A binder for this site on Streptomyces alpha-amylase faces a mixed surface, where exposed leucine and isoleucine lie among charged side chains and glycine-containing loops. The chemical problem is to cover the nonpolar groups without burying charges or backbone polar groups that have no partner.

Target sequence: MSWIRKTSVTAMALAAAGLSVVATAPAAQAKAGDTAPSCVNRYIDGDTANRYVYVSLTNNCKTTKKVKVDIRLGKDSPCWTLKPGANKKWTYEGIGSYRKTVLC

Starting nanobody (VHH): EVQLVESGGGVVQPGGSLRLSCAASGFTIGKNYMYWYRQAAGIERELIASISTDGGTKYVDSVKGRFTISRDNSENTMYLQMNSLRAEDTGLYYCATLLRIGGLPVVVWGQGTLVTVSS

Folding the sequences together gives this model.
């Protein structure tokens, strides 16, 4: 008479496995205003003597990116849509300096 | 003749407030980006605030939330409201703009107005 030992094996081994999905990456959801990823290559050349900032952006990412240049205390660039491999050259004339390239 | 004239500087205790004015003549203030700079003794002028043609404003972190740039296009005058003043805000305050004069970009400055924050 030993009918008791059958029930302990149905332990809920499943519960721990579900938490491994915690690695889904909310950080992959870039937002407008965030710094553009490093695969958007930046070339910046500022000429403060003549109040120019020269910017060349190349999207070396695998996906289309919408980017703009943030000018510190000045007029930002338009928002540009760059497909993979696309390049945009832009010249800023004015007061302010290059701050960063951001998603828009 | 293009001119910028600042006024409203003075001596104030820490935590106090001042409003600076920048009266423009010879150009239309509302058609140009306008800027405030400050200069502490022995330091290069620091750009601290800007106002765009559509009224958008930007600030450096050290003044954000305490200073407010604005303008009155009917008076052709820009303002800087300075609240919660600190000793580190002491300096000569200038307004400025970039104009094209003779086809060249030229920064036009005022003479400055002195702000002293002292207990």
């Amino acid at each position: 008479m030993s009918w008791i030992r059958k029930t302990s094996v149905t332990a809920m081994a499943l519960a721990a496995a579900g938490l491994s999905v915690v690695a889904t990456a909310p950080a992959a959801q870039a937002k407008a205003g965030d710094t553009a990823p490093s695969c958007v290559n930046r070339y910046i050349d500022g000429d403060t003597a003549n109040r120019y900032v020269y910017v060349s952006l190349t999207n070396n990412c695998k996906t289309t990116k919408k980017v703009k240049v943030d000018i510190r205390l000045g007029k930002d660039s338009p928002c540009w849509t760059l497909k993979p491999g696309a390049n945009k050259k832009w010249t800023y004339e004015g007061i302010g300096s290059y701050r960063k390239t951001v998603l828009c | 003749e293009v001119q910028l004239v600042e006024s409203g500087g003075g001596v104030v205790q820490p935590g106090g407030s001042l409003r600076l004015s920048c009266a423009a003549s010879g150009f239309t203030i509302g058609k140009n980006y306008m800027y405030w700079y400050r200069q502490a003794a022995g330091i290069e002028r620091e750009l601290i605030a800007s106002i765009s043609t559509d009224g958008g404003t930007k600030y450096v972190d050290s003044v954000k939330g305490r200073f407010t740039i604005s303008r009155d296009n009917s008076e052709n005058t820009m303002y800087l409201q300075m609240n919660s003043l600190r000793a580190e805000d002491t300096g000569l305050y200038y307004c400025a703009t970039l104009l094209r004069i003779g086809g060249l970009p030229v920064v036009v400055w005022g003479q400055g107005t002195l702000v002293t924050v002292s207990s």

Numbering is sequential along each chain and follows no antibody scheme. All structures and binding effects here are computed predictions, not experimental findings.

## Round 1: T97G

Problem: The binder's T97, in CDR3, only grazes target I95. Is it true that T97G would leave predicted binding unaffected?

Solution: No, binding is predicted to drop, and the starting design remains the current lead. The variant has no reliable pose. So faint a contact explains little, though glycine may make the base of CDR3 too flexible.

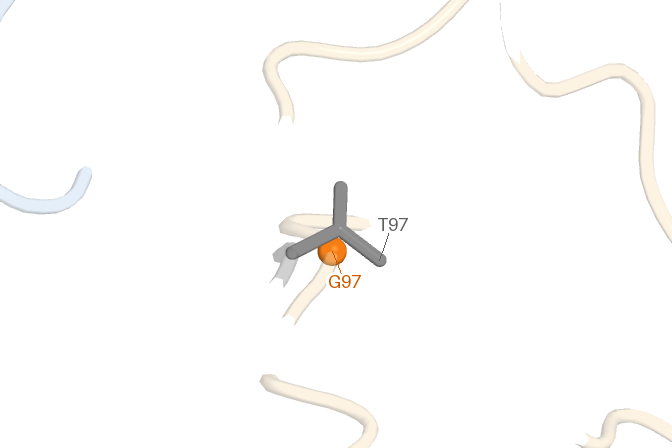
T97G, with the old side chain gray and the new orange; target residues, blue in close-ups, are too distant to appear here. The close-ups each come from a single predicted structure, whose polar contacts are dashed; the discussion ignores those that don't recur across predictions.

## Round 2: Y35L and L98Q

Problem: The binder's Y35 (CDR1) rests against target I95, and its L98 (CDR3) against target G94 and I95. Should Y35L with L98Q be avoided?

Solution: Yes, modelled binding drops. No dependable complex emerges. Polar glutamine may suit this nonpolar patch poorly, but either substitution could be responsible.

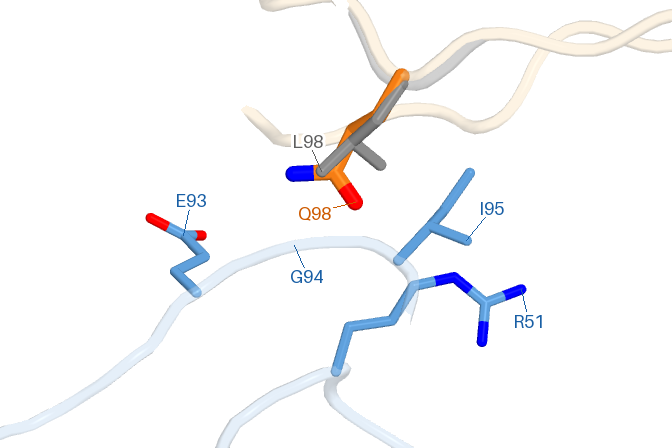
L98Q overlaid on the earlier pose, with target R51, E93, G94 and I95.

## Round 3: V107Q

Problem: The binder's V107 (CDR3) lies against target R51 and I95. How would you describe the predicted impact of V107Q on binding?

Solution: Negative, most likely. The new contacts are uncertain, but a longer, polar side chain probably covers I95 less well than compact valine.

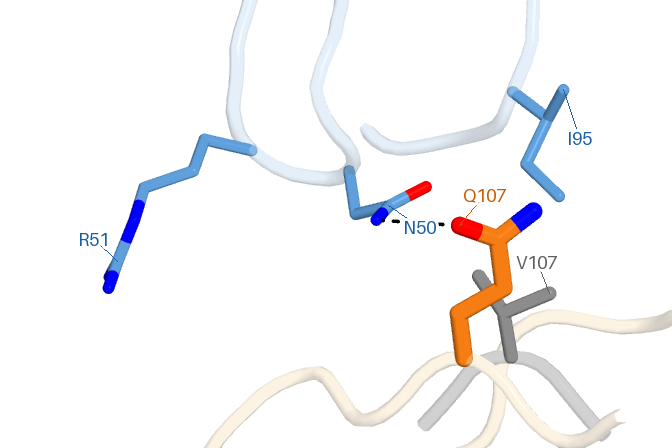
V107Q beside target N50, R51 and I95.

## Round 4: Y35V and K58N

Problem: Binder Y35 touches target I95. Binder K58 (CDR2) forms a salt bridge with target D76, hydrogen-bonds to the backbone of I71 and G74, and leans on L73. Does Y35V with K58N reduce predicted affinity?

Solution: Yes, computed affinity decreases. The variant cannot be placed with confidence. Shortening both side chains may put their partners out of reach.

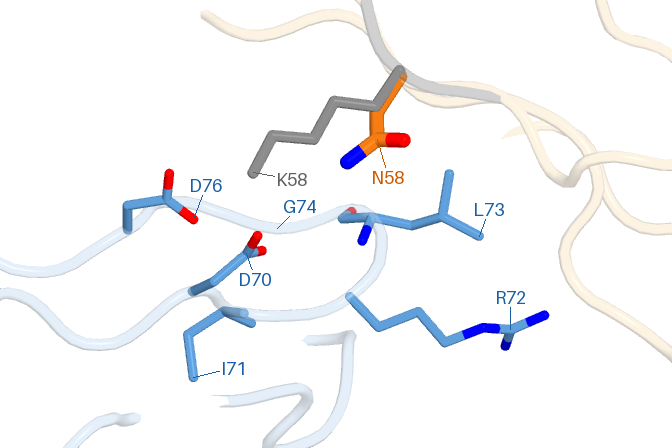
K58N overlaid on the earlier pose, with target D70, I71, L73, G74 and D76.

## Round 5: Y35H

Problem: Binder Y35 sits against target I95. Would Y35H tighten or loosen the modelled grip?

Solution: It is predicted to tighten it, and this variant becomes the current lead. H35 still meets I95, while binder L98 trades target I95 for E93. A smaller ring may preserve packing while letting its neighbours resettle.

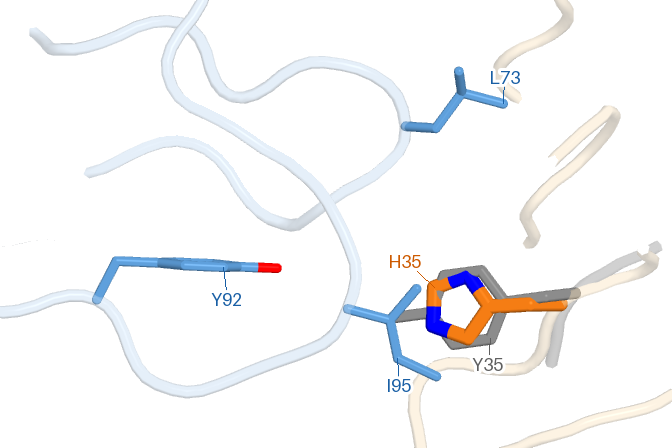
Y35H beside target L73, Y92 and I95.

## Round 6: Y33P and L98R

Problem: Binder Y33 (CDR1) covers target G74 and K75 and hydrogen-bonds to the G74 backbone; binder L98 touches target E93 and G94. Is it true that Y33P with L98R would leave predicted binding unaffected?

Solution: No, binding is expected to fall sharply. No convincing pose results. Proline cannot reproduce tyrosine's contacts, and arginine may be repelled by target R51, but the effects are not separated.

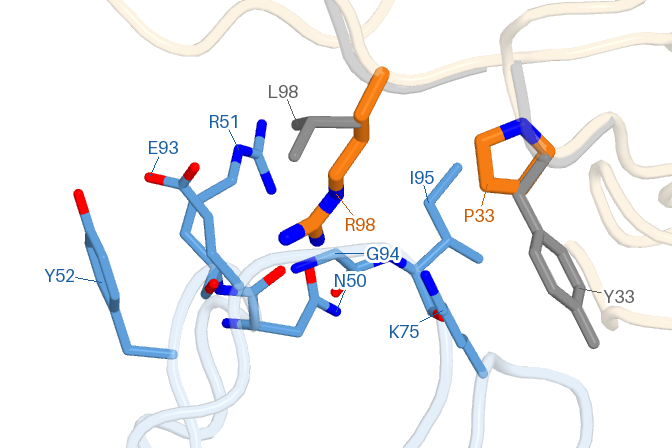
L98R and Y33P overlaid on the earlier pose, with target R51, K75, E93 and G94.

## Round 7: T97P and L98V

Problem: Binder T97 brushes target I95, and binder L98 meets target E93 and G94. Should T97P with L98V be avoided?

Solution: Yes, predicted binding drops steeply. The binder's placement is unresolved. Proline followed by a beta-branched residue may distort the start of CDR3.

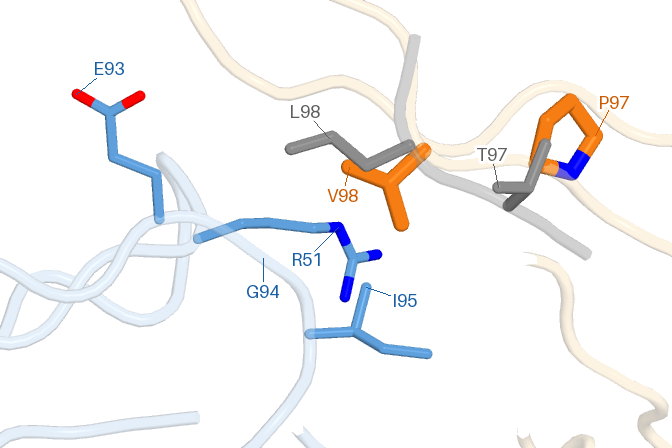
L98V and T97P beside target R51, E93, G94 and I95.

## Round 8: K58Y and V107W

Problem: Binder K58 now pairs with target D70 and D76, keeping its backbone bonds and L73 contact; binder V107 touches target I95. How would you describe the predicted impact of K58Y with V107W?

Solution: Strongly negative, most likely. There is no trustworthy pose to inspect. Tyrosine forfeits the salt bridges and tryptophan may crowd I95; either could matter.

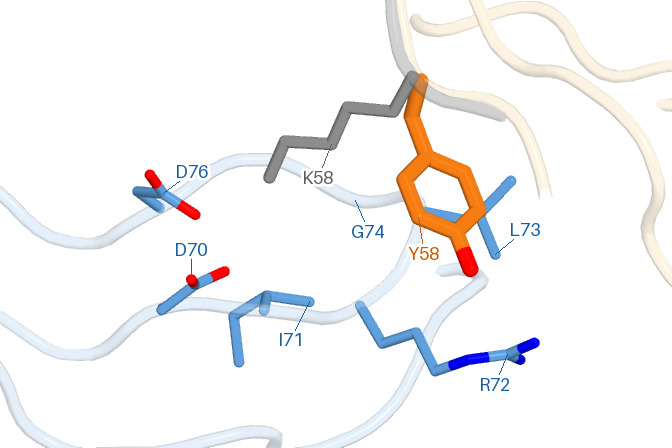
K58Y overlaid on the earlier pose, with target D70, I71, L73, G74 and D76.

## Round 9: L98H

Problem: Binder L98 lies against target E93 and G94. Does L98H reduce predicted affinity?

Solution: Yes, computed affinity decreases greatly. Histidine's contacts are uncertain, but its flat, polar ring probably fits against this loop less well than leucine does.

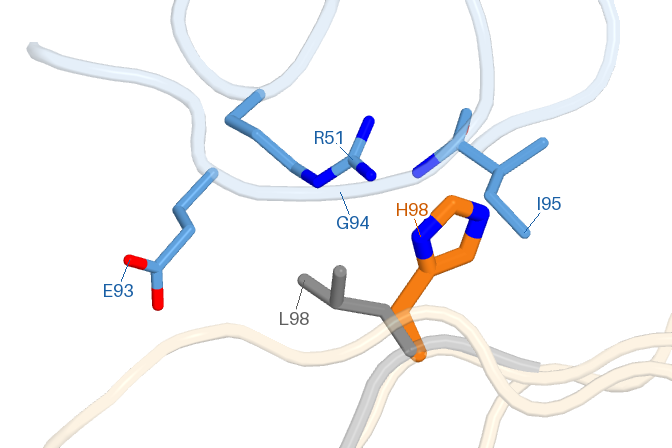
L98H overlaid on the earlier pose, with target R51, E93, G94 and I95.

## Round 10: S50T and K58W

Problem: Binder S50 (CDR2) touches target L73 and hydrogen-bonds to its backbone, while binder K58 engages target D70, I71, L73, G74 and D76. Would S50T with K58W tighten or loosen the modelled grip?

Solution: The modelled grip tightens, and both substitutions join H35 in the current lead. The pose shifts: T50 has no lasting contact, and W58 lies against target K75. In the binder's framework, Y37 now touches target L73 and bonds to its backbone, and E44 meets target R72. Binder Y33 leaves target G74 and K75, and binder H35 leaves target I95.

Tryptophan's broad face suits lysine's long side chain, and the new framework contacts may outweigh the lost salt bridges. Neither substitution can take sole credit.

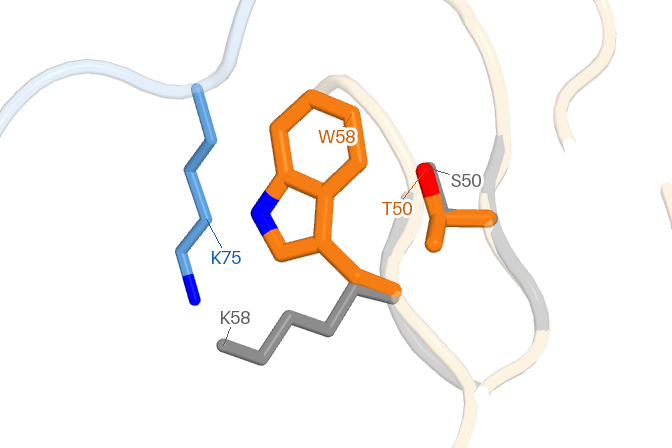
K58W and S50T with target K75, the old binder overlaid on the new pose.

## Round 11: W58Y

Problem: Binder W58 rests on target K75. Is it true that W58Y would leave predicted binding unaffected?

Solution: No, binding is predicted to drop heavily. No reliable pose remains. This lone substitution suggests that an aromatic ring is not enough, and that the arrangement needs tryptophan's larger surface.

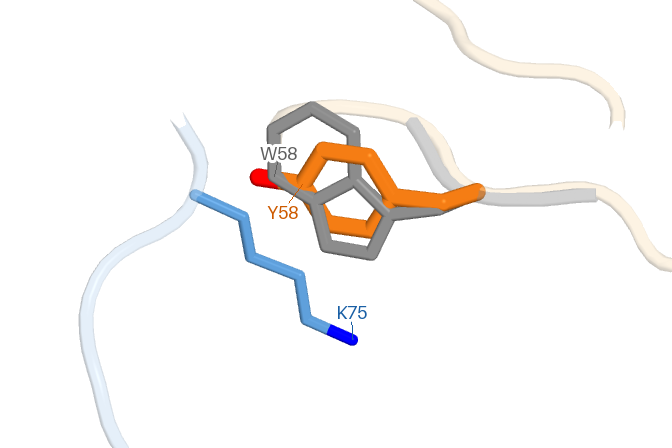
W58Y overlaid on the earlier pose, with target K75.

## Round 12: L98D

Problem: In the shifted pose, binder L98 touches target R51 and G94. Should L98D be avoided?

Solution: Yes, modelled binding is much weaker. The complex is poorly defined. Aspartate could in principle pair with R51, but it sheds nonpolar surface and may be repelled by target E93.

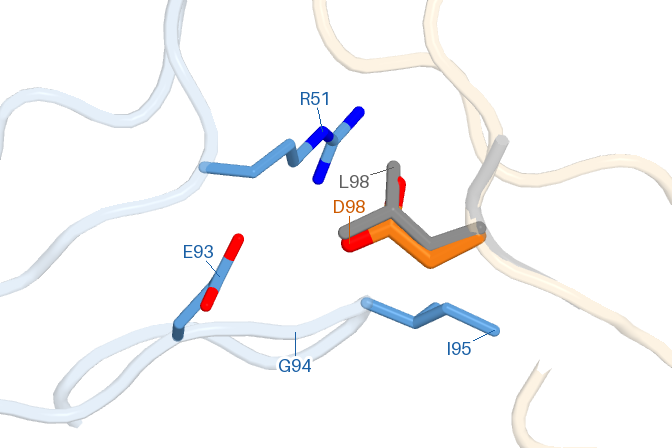
L98D overlaid on the earlier pose, with target R51, E93, G94 and I95.

## Round 13: L98W

Problem: Binder L98 still meets target R51 and G94. How would you describe the predicted impact of L98W?

Solution: Very negative, most likely. The model finds no convincing placement. Tryptophan is probably too bulky, suggesting that shape matters here as well as nonpolar character.

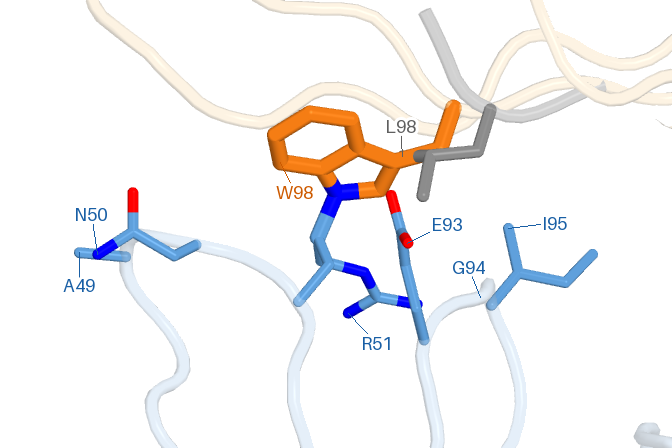
L98W beside target N50, R51, E93, G94 and I95.

## Round 14: T97V and V107G

Problem: Binder T97 skims target I95, while binder V107 sits against it. Does T97V with V107G reduce predicted affinity?

Solution: Yes, computed affinity falls a long way. The new contacts cannot be assigned. Glycine removes a side chain covering I95, a plausible cause, although T97V may contribute.

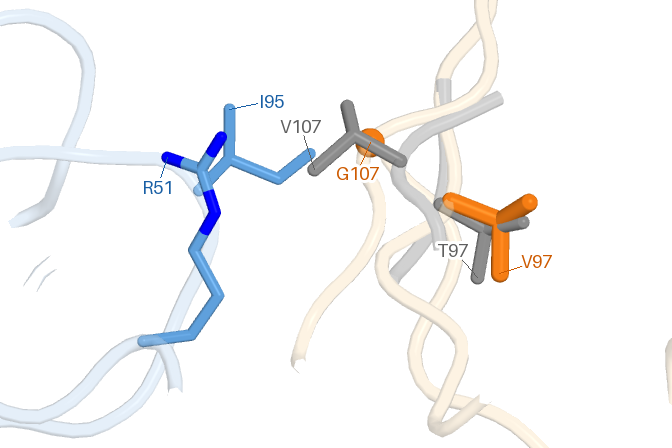
V107G and T97V overlaid on the earlier pose, with target R51 and I95.

## Round 15: G56S and W58Y

Problem: Binder G56 (CDR2) has no persistent target contact, and binder W58 touches target K75. Would G56S with W58Y tighten or loosen the modelled grip?

Solution: It is predicted to loosen it greatly. The pose is again uncertain. W58Y fares badly alone, and serine apparently does not compensate.

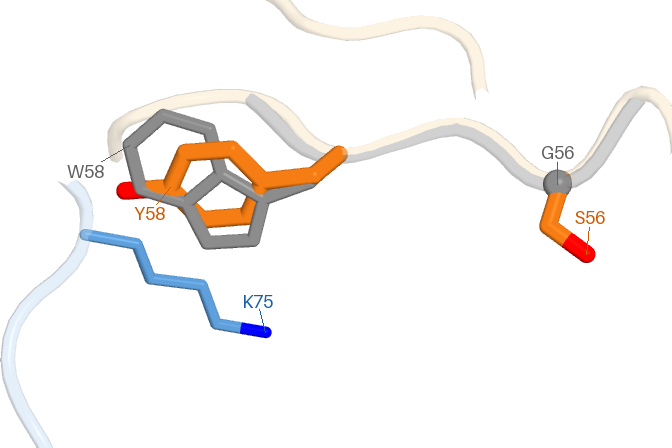
W58Y and G56S overlaid on the earlier pose, with target K75.

## Round 16: Y33Q

Problem: In the current lead, binder Y33 makes no consistent contact with the target. Is it true that Y33Q would leave predicted binding unaffected?

Solution: No, binding is predicted to rise, and the substitution is kept. Q33 has no stable target partner either, so the contacts do not explain the gain.

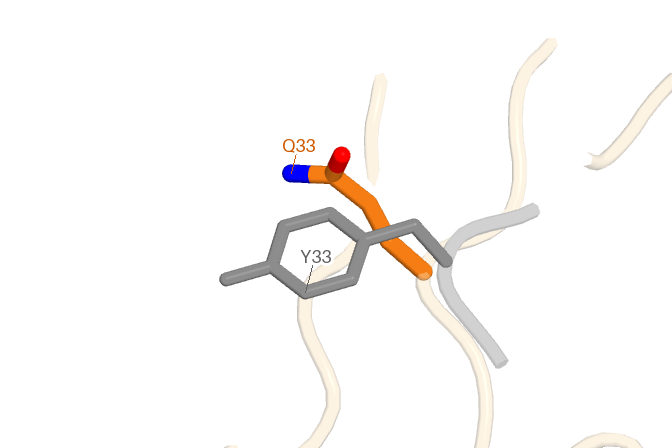
Y33Q, with no target residue near enough to be drawn.

## What the predictions favor

The best design overall carries Y33Q, Y35H, S50T and K58W. It is predicted to bind far better than the start, with moderate confidence in the modelled interface.

Final sequence: EVQLVESGGGVVQPGGSLRLSCAASGFTIGKNQMHWYRQAAGIERELIATISTDGGTWYVDSVKGRFTISRDNSENTMYLQMNSLRAEDTGLYYCATLLRIGGLPVVVWGQGTLVTVSS

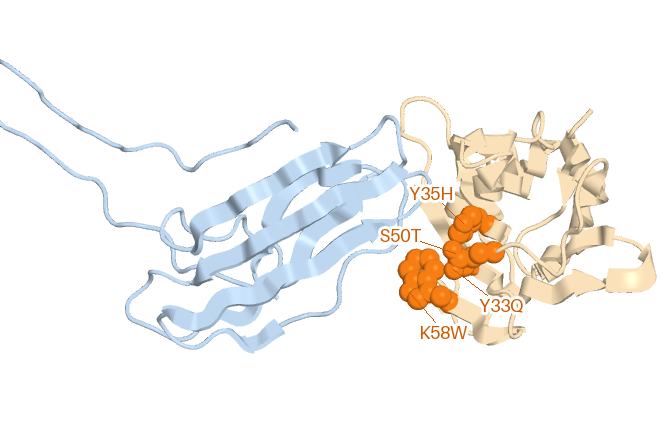
The final complex, with the target pale blue, the binder pale orange and the substituted side chains as orange spheres.

The predictions favor a nonpolar centre built from CDR3 and the framework. Binder L98 lies against target R51 and G94, binder V107 against target R51 and I95, and binder Y37 and W109 also cover I95. Along the target's L73 to K75 loop, binder Y37 supplies a backbone hydrogen bond and joins R45, L47 and W58 in packing.

Complementary charges flank this centre. Binder E44 pairs with target R72 and R99. Binder R100 pairs with target E93, touches Y52 and bonds to the N50 backbone, while binder P105 rests on target N50 and R51. The roles of R100, P105 and the framework come from the modelled structure alone, since no substitution tests them.

Among tested positions, the predictions favor leucine at 98, compact valine at 107 and, alongside T50, tryptophan at 58. They also favor H35 and Q33, though neither holds the target in the final pose. They argue against polar, charged or bulky replacements at 98, glutamine at 107 and tyrosine at 58. Glycine at 97 is likewise best avoided, even though the threonine there hardly reaches the target.